Researcher: The target is a YgiT-type zinc finger protein, or possibly one domain of it: MSSEEKMKCIICNSENIVRKKVEEEIKKGRDVVFVPVETLVCQNCGERYYDRRTIQFLEGIEEKVKKEEVNLETVGKVLKVVGI

The starting design is a 93-residue minibinder: MSLEDILDLALDTIVEVFNENGILLTREEMRKLEKAAKQVKAEITEEEFSEEEAIEIAEKVLSKFEDYTKDEEDIASFMEPVEEEVKARIKNA

Predicted structure:
């Protein structure tokens, strides 16, 4: 009994943990930038678990976003209710 | 041994030992670990290290990570075994 097949979610104790693609958030001022990554995800509660490679990748992308060294595509808008 | 090699070994060992004990690390926990390593790296100006100095560096990383995670019982309860394994792997490198 070892490795991923016996891992349990530390939040809800579920053994149903699956590696899947997710969208991670990075902030740039008022903008939210989504970065696709693979993580382990608890299918019961949704908690995400990461290895070093993925965190280092996210930190690298965050730096490039701050320096405007990556291409971004607008995927939606954030709107505010006014006049109420 | 270079500082980068020491930090890589320490961080890889920490994650491996937690995972071997059935403890997965969240994004925030992984960020705390990387933060600890960055802080230790920023405090050090030497480029080459003896075995004893390498062990001291790994202990500093673990101490900072422990401070960041002391309210997380699962992580806190495994800090001693992790420290022992990290020191052993550095000693054998």
């Amino acid at each position: 009994m070892s490795s991923e097949e016996k891992m349990k979610c530390i939040i809800c104790n579920s053994e149903n943990i699956v590696r899947k693609k997710v969208e991670e958030e990075i902030k740039k001022g008022r903008d939210v930038v989504f970065v696709p990554v693979e993580t382990l995800v608890c299918q019961n509660c949704g908690e995400r678990y990461y290895d070093r490679r993925t965190i280092q990748f996210l930190e690298g992308i965050e730096e490039k976003v701050k320096k405007e060294e990556v291409n971004l595509e607008t995927v939606g808008k954030v709107l505010k209710v006014v006049g109420i | 041994m270079s500082l980068e090699d020491i930090l890589d070994l320490a961080l890889d060992t920490i994650v491996e030992v937690f995972n071997e004990n059935g403890i997965l690390l969240t994004r925030e926990e992984m960020r705390k670990l990387e933060k600890a390593a960055k802080q230790v790296k920023a405090e050090i100006t030497e480029e080459e290290f003896s075995e004893e100095e390498a062990i001291e560096i790994a202990e500093k990383v673990l101490s900072k990570f422990e401070d960041y995670t002391k309210d997380e019982e699962d992580i806190a309860s495994f800090m001693e075994p992790v420290e022992e394994e990290v020191k052993a792997r550095i000693k054998n490198a």

What does the site look like?

Modeller: The binder's first helix surrounds target R52 with D8, L11, D12 and V15. The loop that follows, residues 24 to 26, lies along the target strand carrying E47 and Y49. The second helix faces target I55 and the acidic E24, E59 and E62. Every complex here is a model, and every binding outcome a prediction drawn from it.

Researcher: What does L24->V + T26->W do in the binder's loop?

Modeller: Computed binding goes down sharply. In the parent, L24 rests against target M7 and Y49, and T26 against target E47 and Y49, but the variant has no reliable docked position. Valine may be too short or tryptophan too bulky; the pair cannot tell us which.

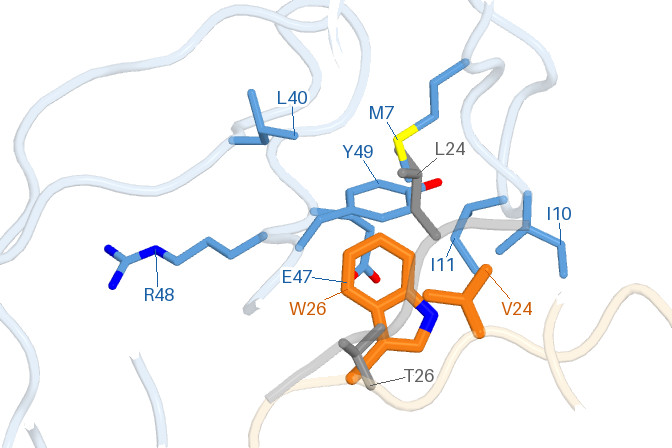
Binder L24->V + T26->W near target M7, E47 and Y49, with old side chains gray, new ones orange and target residues blue. The close-ups each come from a single predicted structure, whose polar contacts are dashed; the text counts only contacts that most of the models share.

Researcher: And D12->E + R31->L, one change in each of the first two helices?

Modeller: The pair is predicted to be neutral, so the parent stays. Glutamate keeps the salt bridge to target R52, though with less packing. Leucine gives up the bridge to target E62 and only grazes target I55 and E59, suggesting that bridge is dispensable here.

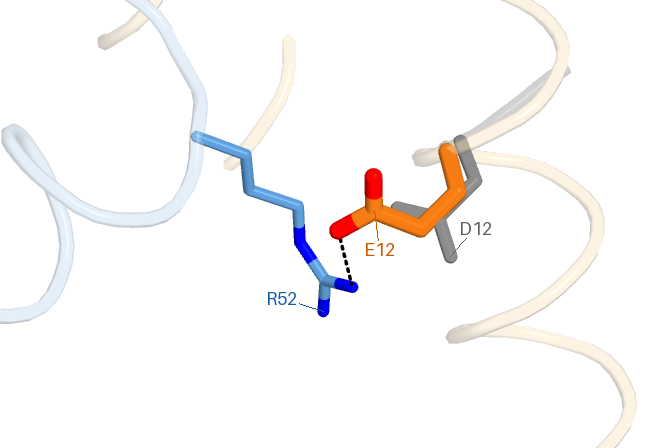
Binder D12->E beside target R52.

Researcher: How does L24->I + R27->P fare?

Modeller: It underperforms badly in silico, with no dependable complex. Binder R27, at the start of the second helix, normally bridges to target E24, hydrogen-bonds to the backbone of target E25 and lies against target Y50 and I55. Proline cannot supply those polar contacts, though the isoleucine may also contribute.

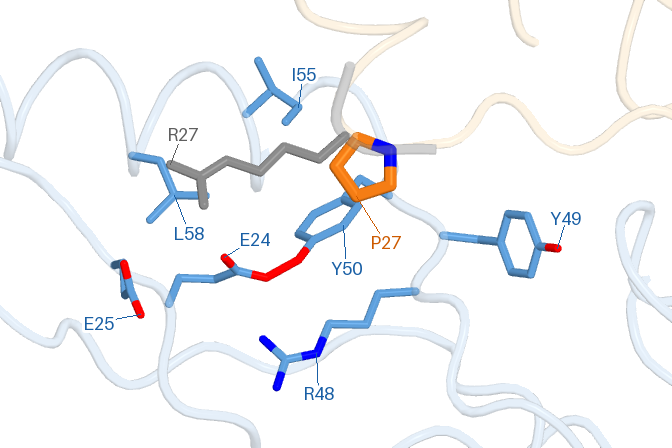
Binder R27->P, overlaid on the parent's pose, near target E24, E25, Y50 and I55.

Researcher: What about N21->H + L24->M?

Modeller: That is computed to be favorable, and it becomes the parent. Binder M24 keeps leucine's contacts with target M7 and Y49 and also reaches target I17. Position 21, in the first helix, has no lasting contact either way. A longer, flexible chain filling the hydrophobic patch is a plausible explanation, but the changes are not separated.

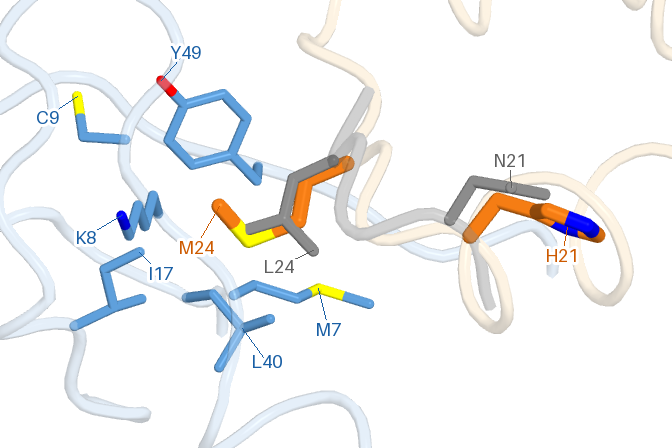
Binder L24->M + N21->H with target M7, I17 and Y49.

Researcher: What happens with R27->S alone?

Modeller: It is predicted to be strongly deleterious, and the model finds no convincing placement. In this parent, R27 bridges to target E24 and E62 while retaining its contacts with target E25, Y50 and I55. Serine is short and uncharged, and this parent apparently cannot make up the loss.

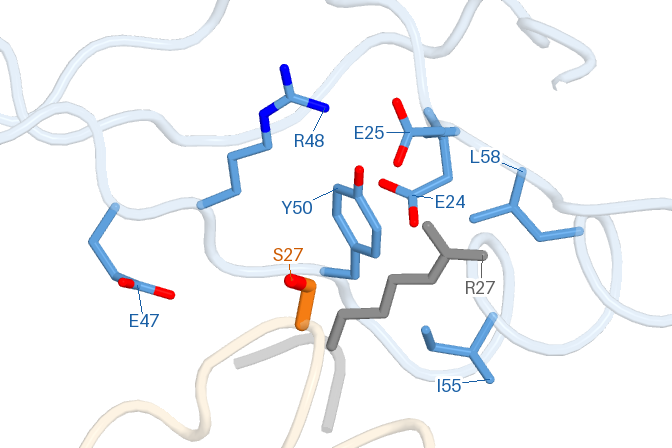
Binder R27->S near target E24, E25, Y50 and I55.

Researcher: And E34->D, farther along the second helix?

Modeller: It is predicted to be tolerated, without gain, and is not kept. The shorter acid loses its salt bridge to target R52 and sits near the like-charged target E59. Binder R27 also loses touch with target I55 and E62. The contacts do not explain why this costs so little.

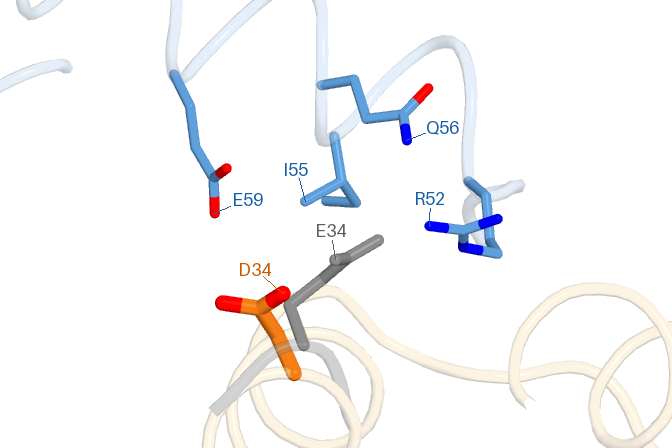
Binder E34->D among target R52, Q56 and E59.

Researcher: How about L25->E + R27->Q?

Modeller: Computed binding goes down. Binder position 25 keeps its backbone hydrogen bond with target Y50. Q27 still lies against target Y50 and I55 and hydrogen-bonds to target E24, but arginine's salt bridges and its bond to target E25 are gone. New bridges from binder R31 and K38 to target E59 do not appear to compensate. Either change could be responsible.

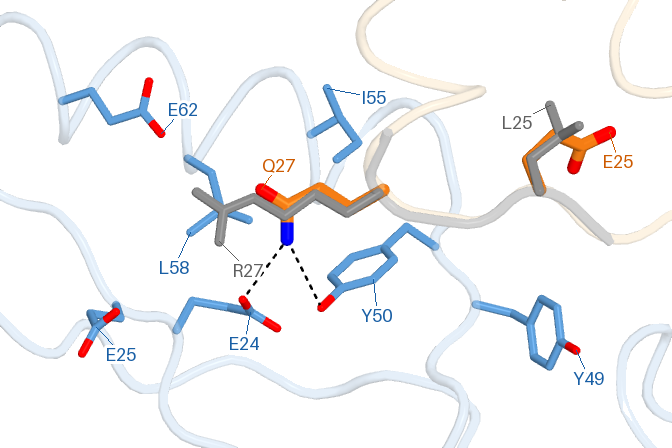
Binder L25->E + R27->Q with target E24, Y50, I55 and E62.

Researcher: What does M24->I do by itself?

Modeller: It is predicted to be severely damaging. Methionine spans target M7, I17 and Y49, whereas isoleucine leaves no trustworthy binding mode. Being hydrophobic is evidently not enough. Isoleucine and valine both branch right beside the backbone, which may suit this loop poorly and would fit the earlier variants containing them.

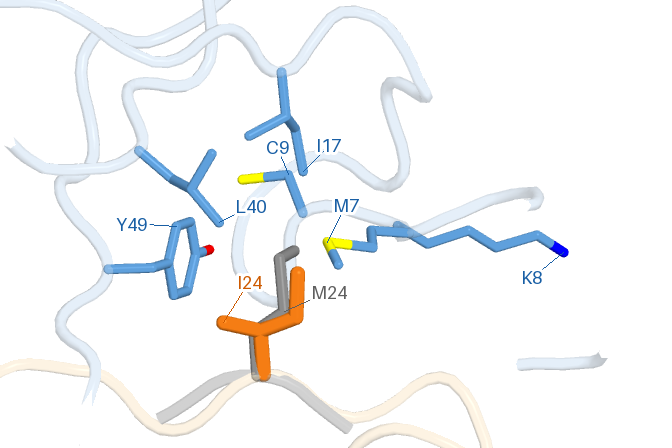
Binder M24->I near target M7, I17 and Y49.

Researcher: And L25->F, next door?

Modeller: This variant outperforms the parent in silico and replaces it. Position 25 makes the same backbone hydrogen bond with target Y50 as before. Elsewhere, binder M30 gains contact with target D51, K38 bridges to target E59, and D8 loses a backbone hydrogen bond with target R52. The ring has no direct target contact to explain the gain, so it may act by settling the loop.

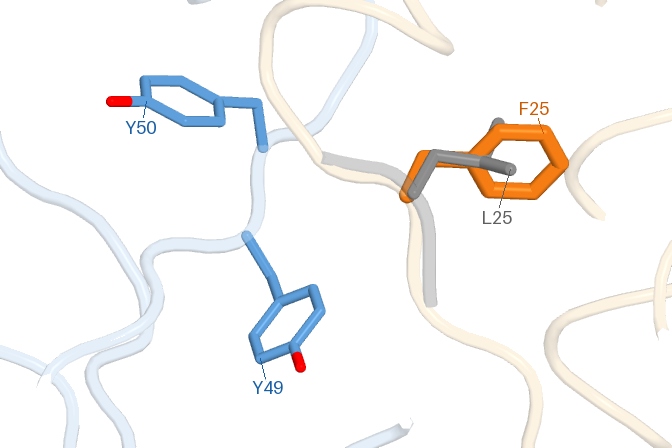
Binder L25->F beside target Y49 and Y50.

Researcher: What comes of L11->A + P81->E?

Modeller: The pair is predicted to be beneficial and is carried forward. Alanine still sits against target R52, as leucine does. Position 81, in the binder's fourth helix, makes no persistent target contact, and binder R31 loses its bridge to target E62. Alanine might give the target arginine room, or removing proline might steady its helix, but the contacts do not decide it.

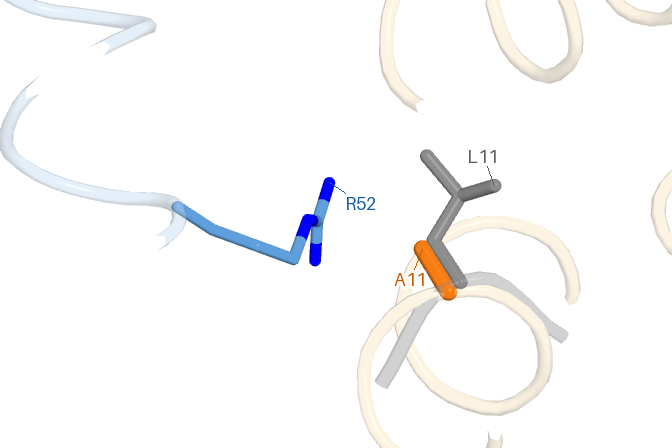
Binder L11->A beside target R52.

Researcher: What about E20->A + E29->R?

Modeller: Computed binding hardly moves, and the parent stays. Binder E20, late in the first helix, shares a backbone hydrogen bond with target E5, which A20 merely brushes. Position 29, in the second helix, only skims target I10 with either charge, and binder M30 loses contact with target Y50. These edge positions seem forgiving of this pair.

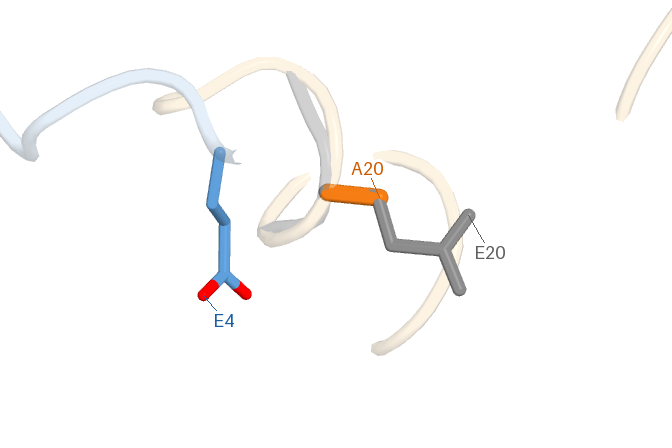
Binder E20->A near target E4.

Researcher: And A37->V, in the second helix?

Modeller: It is predicted to be neutral and is not adopted. Alanine makes no regular contact, and valine just reaches target R52, probably too lightly to matter.

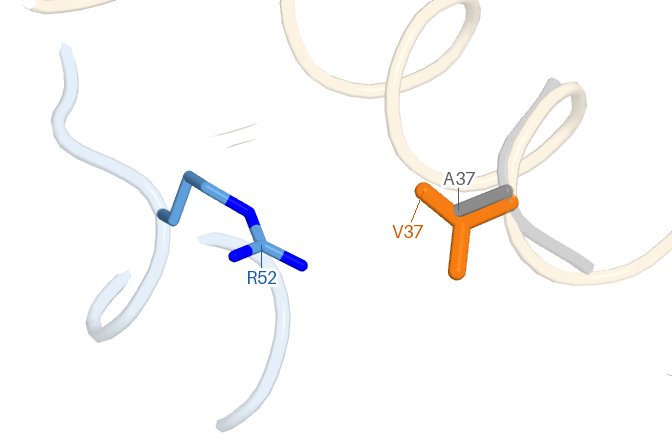
Binder A37->V near target R52.

Researcher: How does E20->D + F25->I do?

Modeller: It is computed to be highly unfavorable. The parent's E20 and F25 make backbone hydrogen bonds with target E5 and Y50, respectively, but the variant cannot be placed with confidence. Aspartate is a poorer helix former than glutamate, and isoleucine's branching could distort the loop. Neither change is isolated.

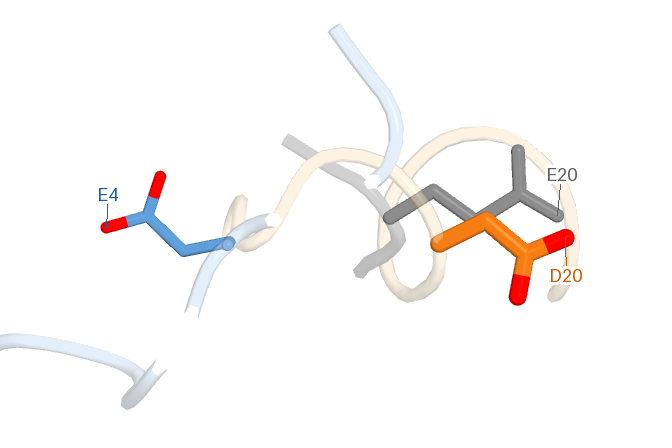
Binder E20->D near target E4.

Researcher: What about A11->G + A42->V?

Modeller: The variant underperforms in silico. Glycine retains only a glancing contact with target R52, while position 42, in the second helix, has no stable contact before or after. Binder D8 regains its backbone hydrogen bond with target R52, and D12 gains a bridge to target R53. Lost packing or a looser helix may outweigh these, though valine could share the cost.

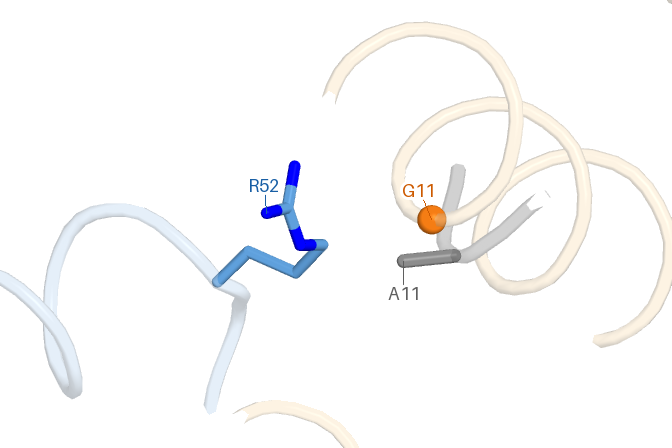
Binder A11->G beside target R52.

Researcher: And F25->Y + T26->R?

Modeller: Together they are predicted to be deleterious. Tyrosine keeps the backbone bond to target Y50, and arginine keeps threonine's contacts with target E47 and Y49 while adding target I10. More contact does not ensure better predicted binding. The added hydroxyl or the long, charged chain may fit poorly, but the contacts show no clear cause.

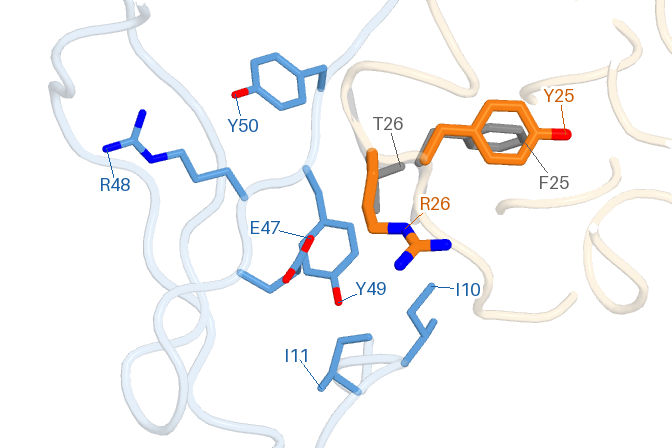
Binder F25->Y + T26->R with target I10, E47, Y49 and Y50.

Researcher: What does H21->Y + R27->S give?

Modeller: It is predicted to be tolerated, about level with the parent, which stays. Position 21 loses a faint contact with target E5, serine touches only target Y50, and binder M30 loses that tyrosine. However, binder R31 now lies against target I55 and bridges to target E59 and E62, perhaps standing in for R27. The contrast with R27->S alone could stem from Y21 or from the changes adopted since, so the need for R27 seems to depend on context.

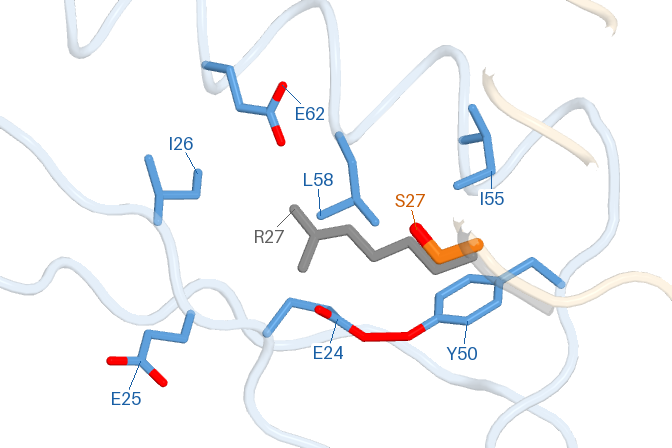
Binder R27->S near target E24, Y50, I55 and E62.

Researcher: And F25->E on its own?

Modeller: Computed binding goes down. The backbone hydrogen bond with target Y50 survives, so that bond cannot explain the difference. As in the earlier variant with glutamate here, a charge may support the loop less well than a nonpolar side chain does.

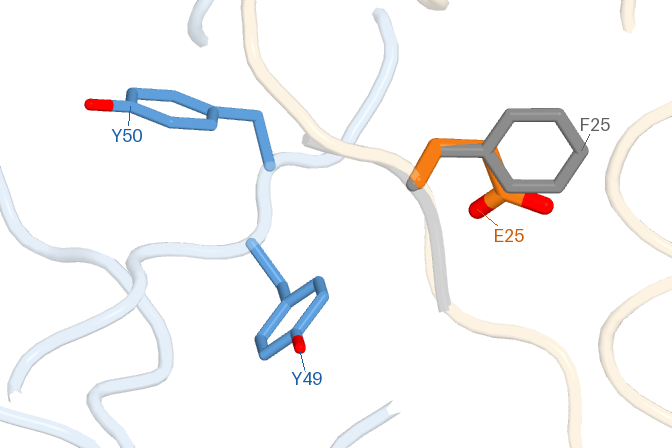
Binder F25->E beside target Y49 and Y50.

Researcher: Which design comes out best overall?

Modeller: The one carrying L11->A + N21->H + L24->M + L25->F + P81->E. It far outperforms the starting design in silico, and its interface is modelled with confidence.

Its sequence is: MSLEDILDLAADTIVEVFNEHGIMFTREEMRKLEKAAKQVKAEITEEEFSEEEAIEIAEKVLSKFEDYTKDEEDIASFMEEVEEEVKARIKNA

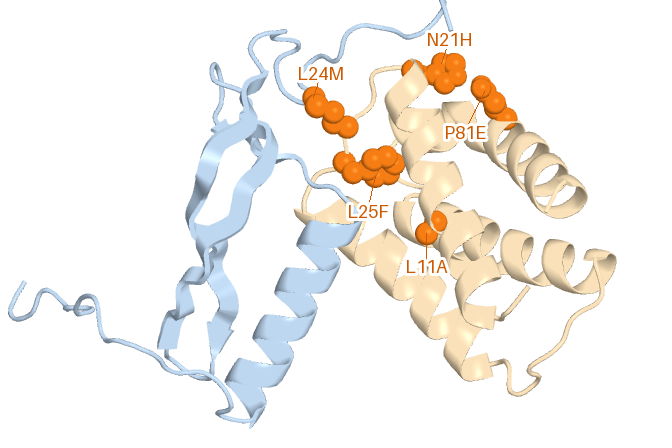
The whole final complex, with the target pale blue, the binder pale orange and side chains that differ from the start as orange spheres.

Researcher: So what does this target want from a binder?

Modeller: The predictions favor a well-fitted loop along the target's strand. At binder position 24 that means a long, flexible hydrophobic chain, such as methionine, reaching target M7, I17 and Y49. At 25 they favor phenylalanine, with its backbone bonded to target Y50. At 26, threonine against target E47 and Y49 is the safest choice, although larger residues appear only in paired changes.

Around target R52, the favored design places acids at binder positions 8, 12 and 34, with nonpolar contact from A11, V15, M30 and L33. Toward the target's acidic patch, the models favor positive charge: binder R27 meets target E24 and K38 meets target E59, while R31 may sometimes cover for R27.

The predictions argue against isoleucine at 24, glutamate at 25, and removing R27 without compensation. On the weaker evidence of paired changes, they also discourage valine at 24, isoleucine at 25, proline at 27 and glycine at 11.